# Substitutions in a nanobody against an Aurantimonas toxin

A lone tryptophan marks the binding site on this toxin from Aurantimonas sp. 22II-16-19i. It sits on a strand, in a site that also offers leucines, acidic residues and arginines.

The target sequence, possibly one domain of the toxin, is: MKIAWSDEKDAILKQQYGFGFDRVVVALSAERLLDERAHPNRVRYPHQYQWIVEIDGYAWVVPFVRRADGVFFKTMYPSRKATKHYLESRK

The starting nanobody (VHH) is: DVQLQASGGGSVQAGGSLRLSCVASQNISGLWLVGWYRQVPGSQRERVALIAGKRERYAGSVEGRFTISRDNAKNSIYLQMNNLKPEDSAVYYCRAASLLEYWGQGTQVTVSS

Here is the predicted structure of the unmutated complex.
Amino acid sequence: MKIAWSDEKDAILKQQYGFGFDRVVVALSAERLLDERAHPNRVRYPHQYQWIVEIDGYAWVVPFVRRADGVFFKTMYPSRKATKHYLESRK
Amino acid sequence: DVQLQASGGGSVQAGGSLRLSCVASQNISGLWLVGWYRQVPGSQRERVALIAGKRERYAGSVEGRFTISRDNAKNSIYLQMNNLKPEDSAVYYCRAASLLEYWGQGTQVTVSS
Repeated sequence: MKIAWSDEKDAILKQQYGFGFDRVVVALSAERLLDERAHPNRVRYPHQYQWIVEIDGYAWVVPFVRRADGVFFKTMYPSRKATKHYLESRK
Repeated sequence: DVQLQASGGGSVQAGGSLRLSCVASQNISGLWLVGWYRQVPGSQRERVALIAGKRERYAGSVEGRFTISRDNAKNSIYLQMNNLKPEDSAVYYCRAASLLEYWGQGTQVTVSS
């Protein structure tokens, strides 16, 4: 069972945000998973799902796919809309 | 490997109640998500209720009528369904998930008017 991602994408995320996918792993282990939902663009991404995770008080969207032995993270991005919905609405 | 066994479905008249149960073959306290989903023939499976961490989430069509709970000591997930309507008729599936996901076999709920 494993979590996997592209090392190239992770490096881009670290340059962009100052951290990468390992912070998602920390958040999941710390019970900061807020939701799992189908990707809203079902036409373009019919097999992708999203985890919504709390990192440093803000909601991050983590698109992923499931594999037989774990998950593969596609990317991550902070979301003001998700922060309002999941953290400020207290749901 | 975790196996989920769903039960508690049946036939009930509109306005009635049912309690669905889902028993896991092993400890599920470490799994990040537990939920109930439902499916009618010809439609996609839809989420009914979910627990993620300490948060419960419900489909709008069932909010206020259904309550999800988990009992880690009994390795069980429950769905209390009150004020049932004919549109609630479906096969209900329990789910528990983290890096892997596990599904129950389904239990039929039929609500007649």

All structures and outcomes here come from a prediction model, and real binding may differ. Residues are numbered sequentially along each chain, with no antibody scheme.

At the start, binder W32 in CDR1 rests against target L28 and the tryptophan, W51. Binder R47 and R95 form salt bridges with target D35 and E36, respectively, and the CDR3 backbone hydrogen-bonds to target R66. Each variant is compared with the parent sequence, meaning the best design so far.

## K54->R

What does trading one positive side chain for another do in CDR2? Predicted binding is about the same, so the parent sequence stays. K54 has no steady contact, whereas R54 forms a salt bridge with target E31. An exposed ion pair may gain little over contact with water.

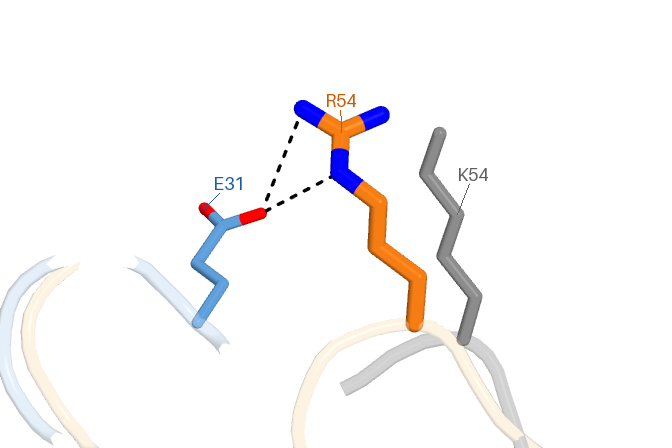
K54->R is shown with the old side chain in gray, the new one in orange and target E31 in blue. Each close-up shows one of several predicted models, with close polar atoms joined by dashes; some don't hold up in repeat predictions, and the text doesn't count them.

## A52->V and E101->M

How do valine in CDR2 and methionine in CDR3 fare together? The calculation strongly disfavors them. In the parent sequence, A52 touches target L33 and E101 lies against target R66, but the variant cannot be placed reliably. Crowding by valine or loss of a charge near R66 could be responsible.

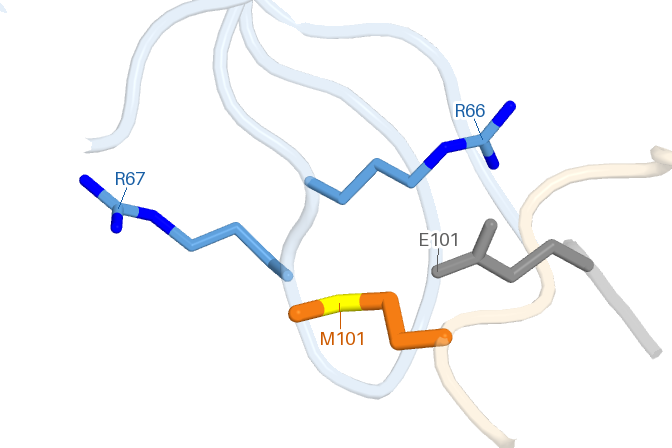
E101->M is shown with target R66 and R67, overlaid on the parent's pose.

## S98->G

Does removing this CDR3 side chain matter? It is predicted to strengthen binding, and G98 enters the parent sequence. Serine and glycine both hydrogen-bond to target R66 through their backbone. Elsewhere, binder R57 exchanges a hydrogen bond to the target L34 backbone for one to target H85. Glycine may let the loop bend more comfortably, though the contacts do not establish why it helps.

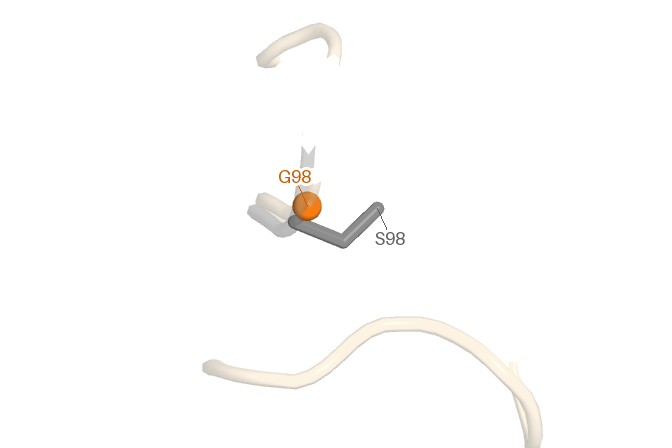
S98->G is shown in close-up.

## L50->R

What follows when binder L50 in CDR2 becomes arginine? Binding is predicted to weaken. L50 only grazes target D35 and E36. R50 makes a salt bridge with D35, but binder R57 loses both its packing and its salt bridge there, suggesting that the arginines compete for one carboxylate.

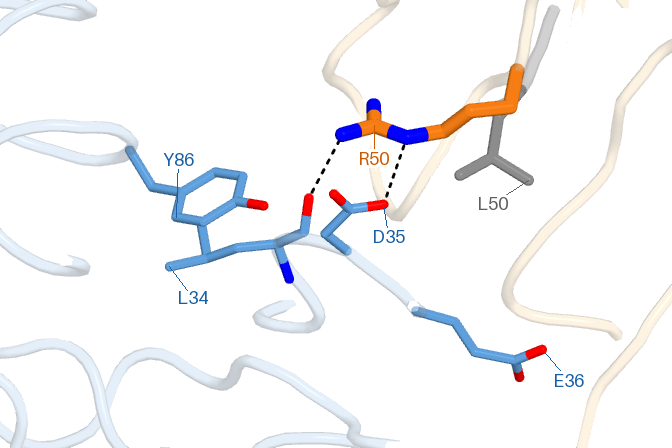
L50->R is shown with target L34, D35, E36 and Y86.

## L33->F and L100->Q

What comes of phenylalanine in CDR1 with glutamine in CDR3? The pair is disfavored by the calculation. Binder F33 keeps the leucine's contacts with target L33 and E36 and adds D35 and W51, while binder position 100 shifts from target D69 to M1. Among other rearrangements, binder A52 leaves target L33 and binder R55 loses its hydrogen bond to the target Y86 backbone. The larger ring may displace CDR2, but neither substitution is tested alone.

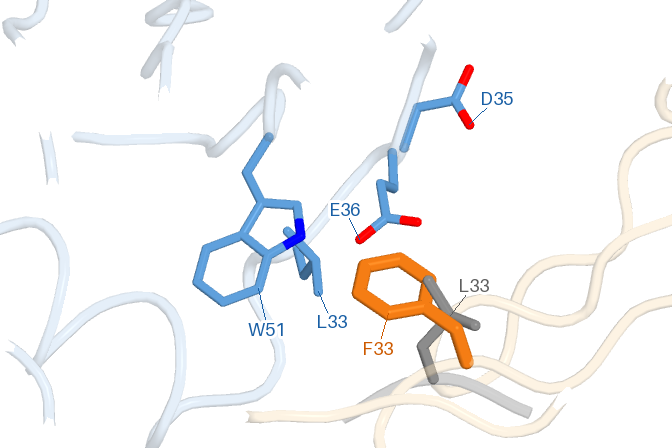
Binder L33->F is shown with target L33, D35, E36 and W51.

## R55->P, G98->T and L99->I

How does the interface respond to proline in CDR2 and two beta-branched residues in CDR3? Predicted binding weakens greatly. Binder P55 gives up the arginine's packing with target L34 and hydrogen bond to the Y86 backbone. T98 loses its backbone hydrogen bond to target R66, while I99 keeps the leucine's contacts and adds target K2. The losses point toward positions 55 and 98, where both new residues restrict the backbone.

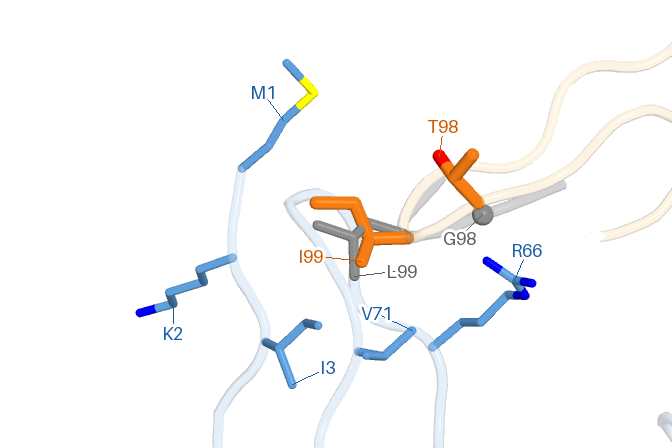
L99->I and G98->T are shown with target M1, K2, I3, R66 and V71.

## R55->N

What if binder R55 becomes a short, neutral amide? The calculation shows no clear preference, and R55 stays. Asparagine replaces the contacts with target L34 and Y86 by a hydrogen bond to the target L33 backbone, and binder R57 switches from target H85 back to the L34 backbone. A positive charge at position 55 appears dispensable.

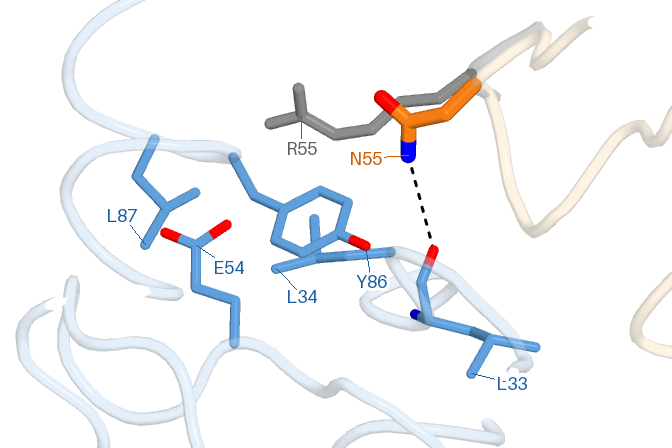
R55->N is shown with target L33, L34, E54, Y86 and L87.

## W32->F and G53->S

How does a smaller ring in CDR1 combine with serine in CDR2? The calculation favors this variant, and both substitutions join the parent sequence. F32 retains the tryptophan's contacts with target L28 and W51 and also reaches target L33, so it seems to suit this hydrophobic patch. Where G53 hardly meets the target, S53 lies against E31 and hydrogen-bonds to the target L33 backbone. Either or both could supply the gain.

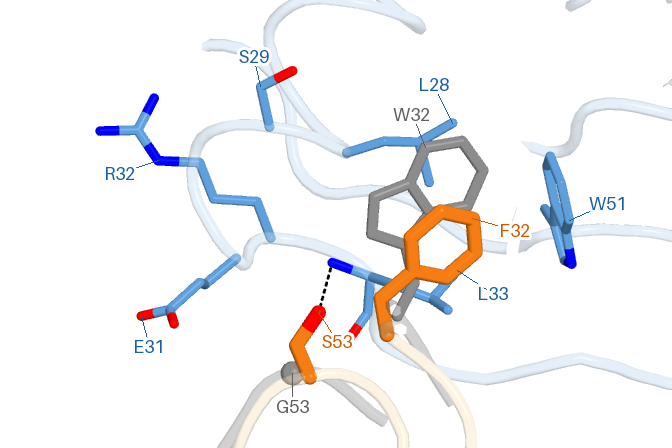
W32->F and G53->S are shown with target L28, E31, L33 and W51.

## A52->R, G98->N and L99->I

What happens with arginine in CDR2 plus asparagine and isoleucine in CDR3? Binding is predicted to weaken sharply. The parent sequence has A52 against target L33, L99 against target I3, and backbone hydrogen bonds from G98 and L99 to target R66. The variant yields no dependable complex. Arginine may be too bulky for the alanine's place, although the CDR3 substitutions could contribute.

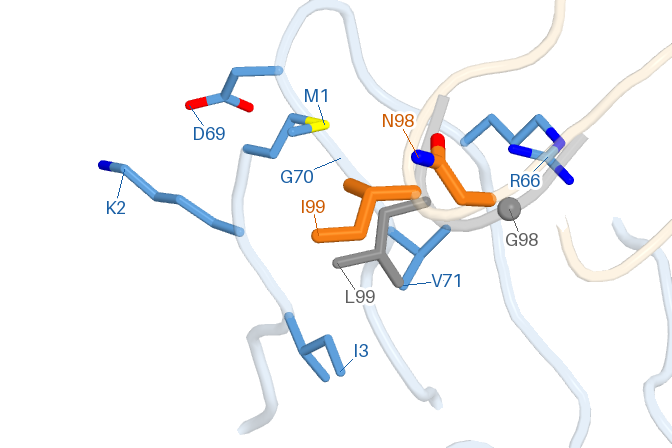
L99->I and G98->N are overlaid on the parent's pose, near target K2, I3, R66 and D69.

## R57->V and R95->P

What is the effect of replacing an arginine in each of CDR2 and CDR3? This variant is heavily disfavored by the calculation, and its placement is uncertain. In the parent sequence, R57 lies against target D35 and Y86, and R95 pairs with target E36. The substitutions remove two positive charges facing an acidic strand, and proline may also distort the base of CDR3.

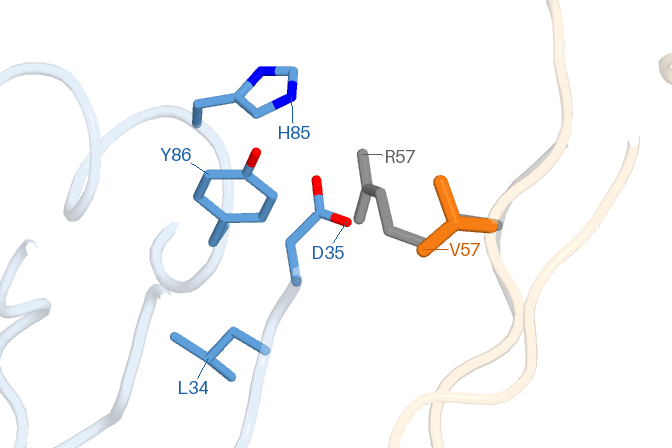
R57->V is overlaid on the parent's pose, with target L34, D35, H85 and Y86.

## R55->Y and L100->S

Do tyrosine in CDR2 and serine in CDR3 shift the balance? Predicted binding hardly changes, and neither is kept. Y55 settles against target L34, which R55 only brushes in this parent sequence. S100 keeps the leucine's contact with target M1 but loses D69. Both positions may be tolerant, or their effects may cancel.

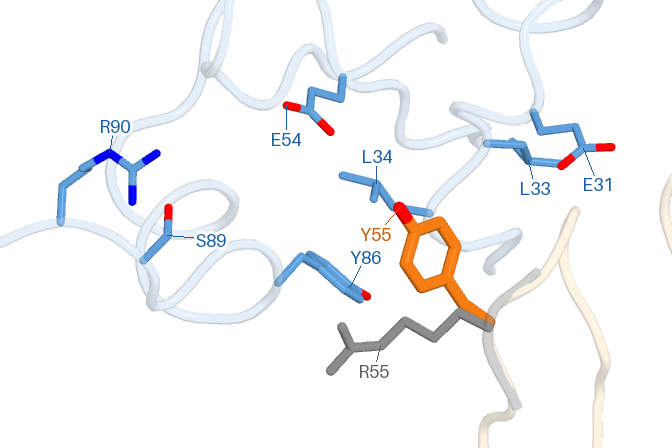
R55->Y is shown with target residues including L33, L34, Y86 and R90.

## K54->R, E56->I and R57->H

How do three nearby CDR2 substitutions act together? They are predicted to strengthen binding, and all pass into the parent sequence. K54 by now has a salt bridge with target E31, which R54 preserves. Position 56 has no steady contact before or after. H57 keeps the packing against target D35 and Y86 and adds a hydrogen bond to the L34 backbone, while binder L33 gains contact with target W51. Histidine's fit is a plausible cause, but so is removing a negative charge near an acidic surface.

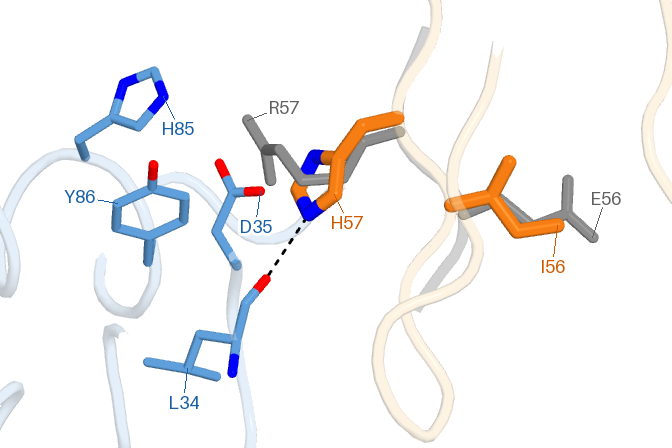
R57->H and E56->I are shown with target L34, D35, H85 and Y86.

## F32->K, S53->N and H57->R

What results from lysine in CDR1 with asparagine and arginine in CDR2? The calculation strongly disfavors the combination and finds no reliable arrangement. In the parent sequence, F32 covers target L28, L33 and W51, while S53 and H57 hydrogen-bond to the target backbone. Earlier parents accommodate R57, so a charge on the hydrophobic patch is a likelier cause, though it is not isolated.

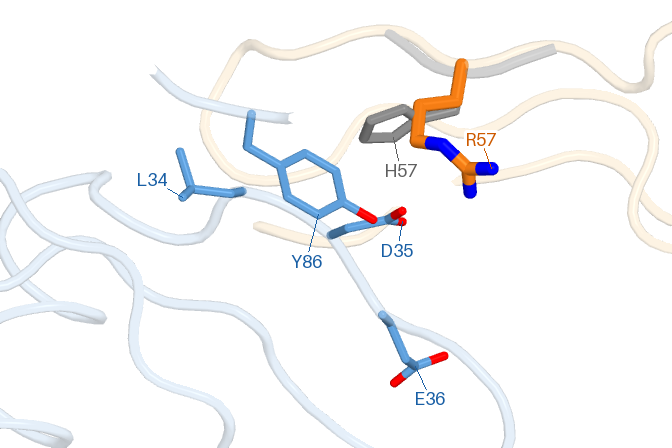
H57->R is overlaid on the parent's pose, with target L34, D35, E36 and Y86.

## A52->F

What does an aromatic ring do at this CDR2 position? It is predicted to weaken binding severely. The methyl group of A52 sits against target L33, and with phenylalanine no trustworthy complex emerges. This single substitution suggests a tight space, consistent with the variants containing V52 and R52.

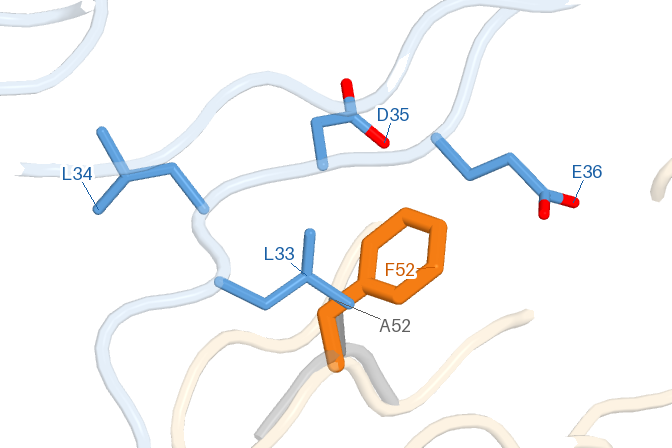
A52->F is overlaid on the parent's pose, with target L33, L34, D35 and E36.

## R95->Y

How does tyrosine compare with arginine at the base of CDR3? Predicted binding is much weaker. Y95 removes a positive charge close to target R66, but it offers target E36 only a hydrogen bond in place of a salt bridge. Binder L33 also loses target W51, and binder L99 loses its backbone hydrogen bond to R66. The ion pair apparently outweighs the nearby repulsion.

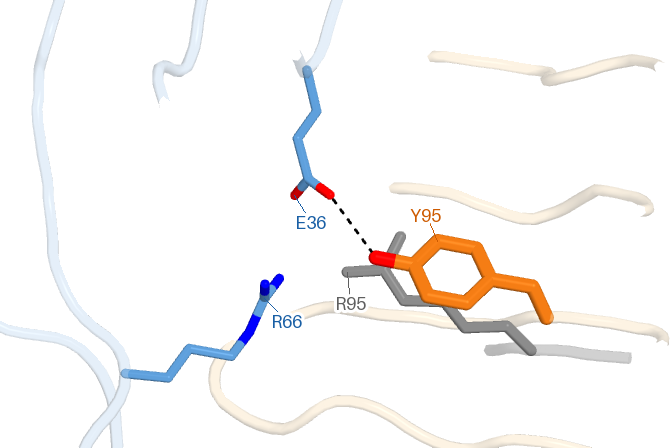
R95->Y is shown with target E36 and R66.

## S53->F, H57->N and L99->I

Where do phenylalanine and asparagine in CDR2, with isoleucine in CDR3, leave the design? It is disfavored by the calculation. F53 still touches target E31 and L33 but lacks the serine's hydrogen bond. N57 keeps the bond to the target L34 backbone and adds one to D35, yet loses Y86. I99 trades target K2 for M1 and G70. The CDR2 losses may outweigh the new contacts.

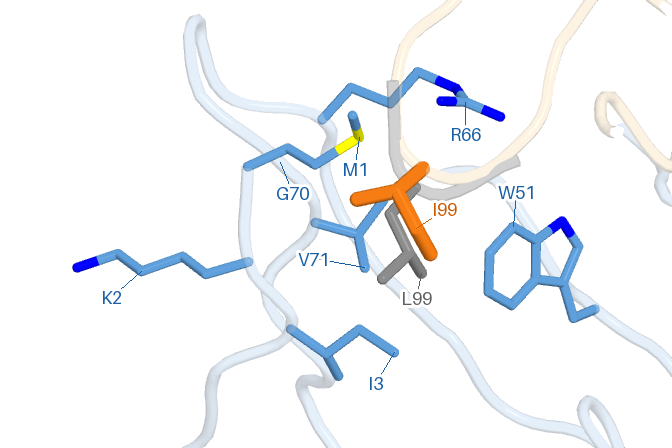
L99->I is shown with target residues including M1, K2, I3, R66 and G70.

## L100->G

What changes when this CDR3 leucine becomes glycine? Binding is predicted to stay about level, so L100 remains. Its packing with target D69 gives way to a backbone hydrogen bond with target R66, while binder S53 loses its contacts with target L33. These shifts may offset each other.

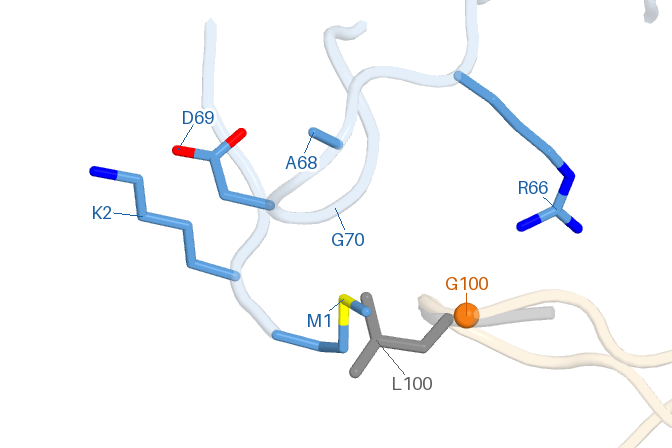
L100->G is shown with target M1, K2, R66, A68, D69 and G70.

## What this target wants from a binder

The best design carries W32->F, G53->S, K54->R, E56->I, R57->H and S98->G, and the calculation favors it strongly over the start. Its sequence is: DVQLQASGGGSVQAGGSLRLSCVASQNISGLFLVGWYRQVPGSQRERVALIASRRIHYAGSVEGRFTISRDNAKNSIYLQMNNLKPEDSAVYYCRAAGLLEYWGQGTQVTVSS

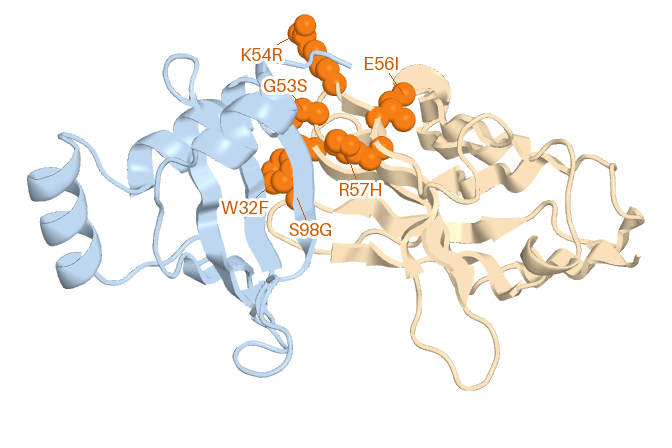
The final complex shows the target in pale blue, the binder in pale orange and side chains that differ from the start as orange spheres.

The predictions favor hydrophobic binder residues at 32 and 33 over target L28, L33 and W51, with a small alanine at 52. They favor positive partners for the acidic strand: binder R95 for target E36, and framework R47, which is never varied, for target D35. Binder S53 and H57 offer polar groups to the target backbone, though each is favored only as part of a combination. In CDR3, glycine is preferred at 98, where its backbone and that of L99 meet target R66.

Binder positions 54, 55 and 100 appear more forgiving. The predictions argue against bulk at 52, losing the charge at 95 and adding an arginine at 50 that competes for target D35. Less certainly, they also argue against a charge at 32, a large ring at 53, proline at 55 and larger side chains at 98.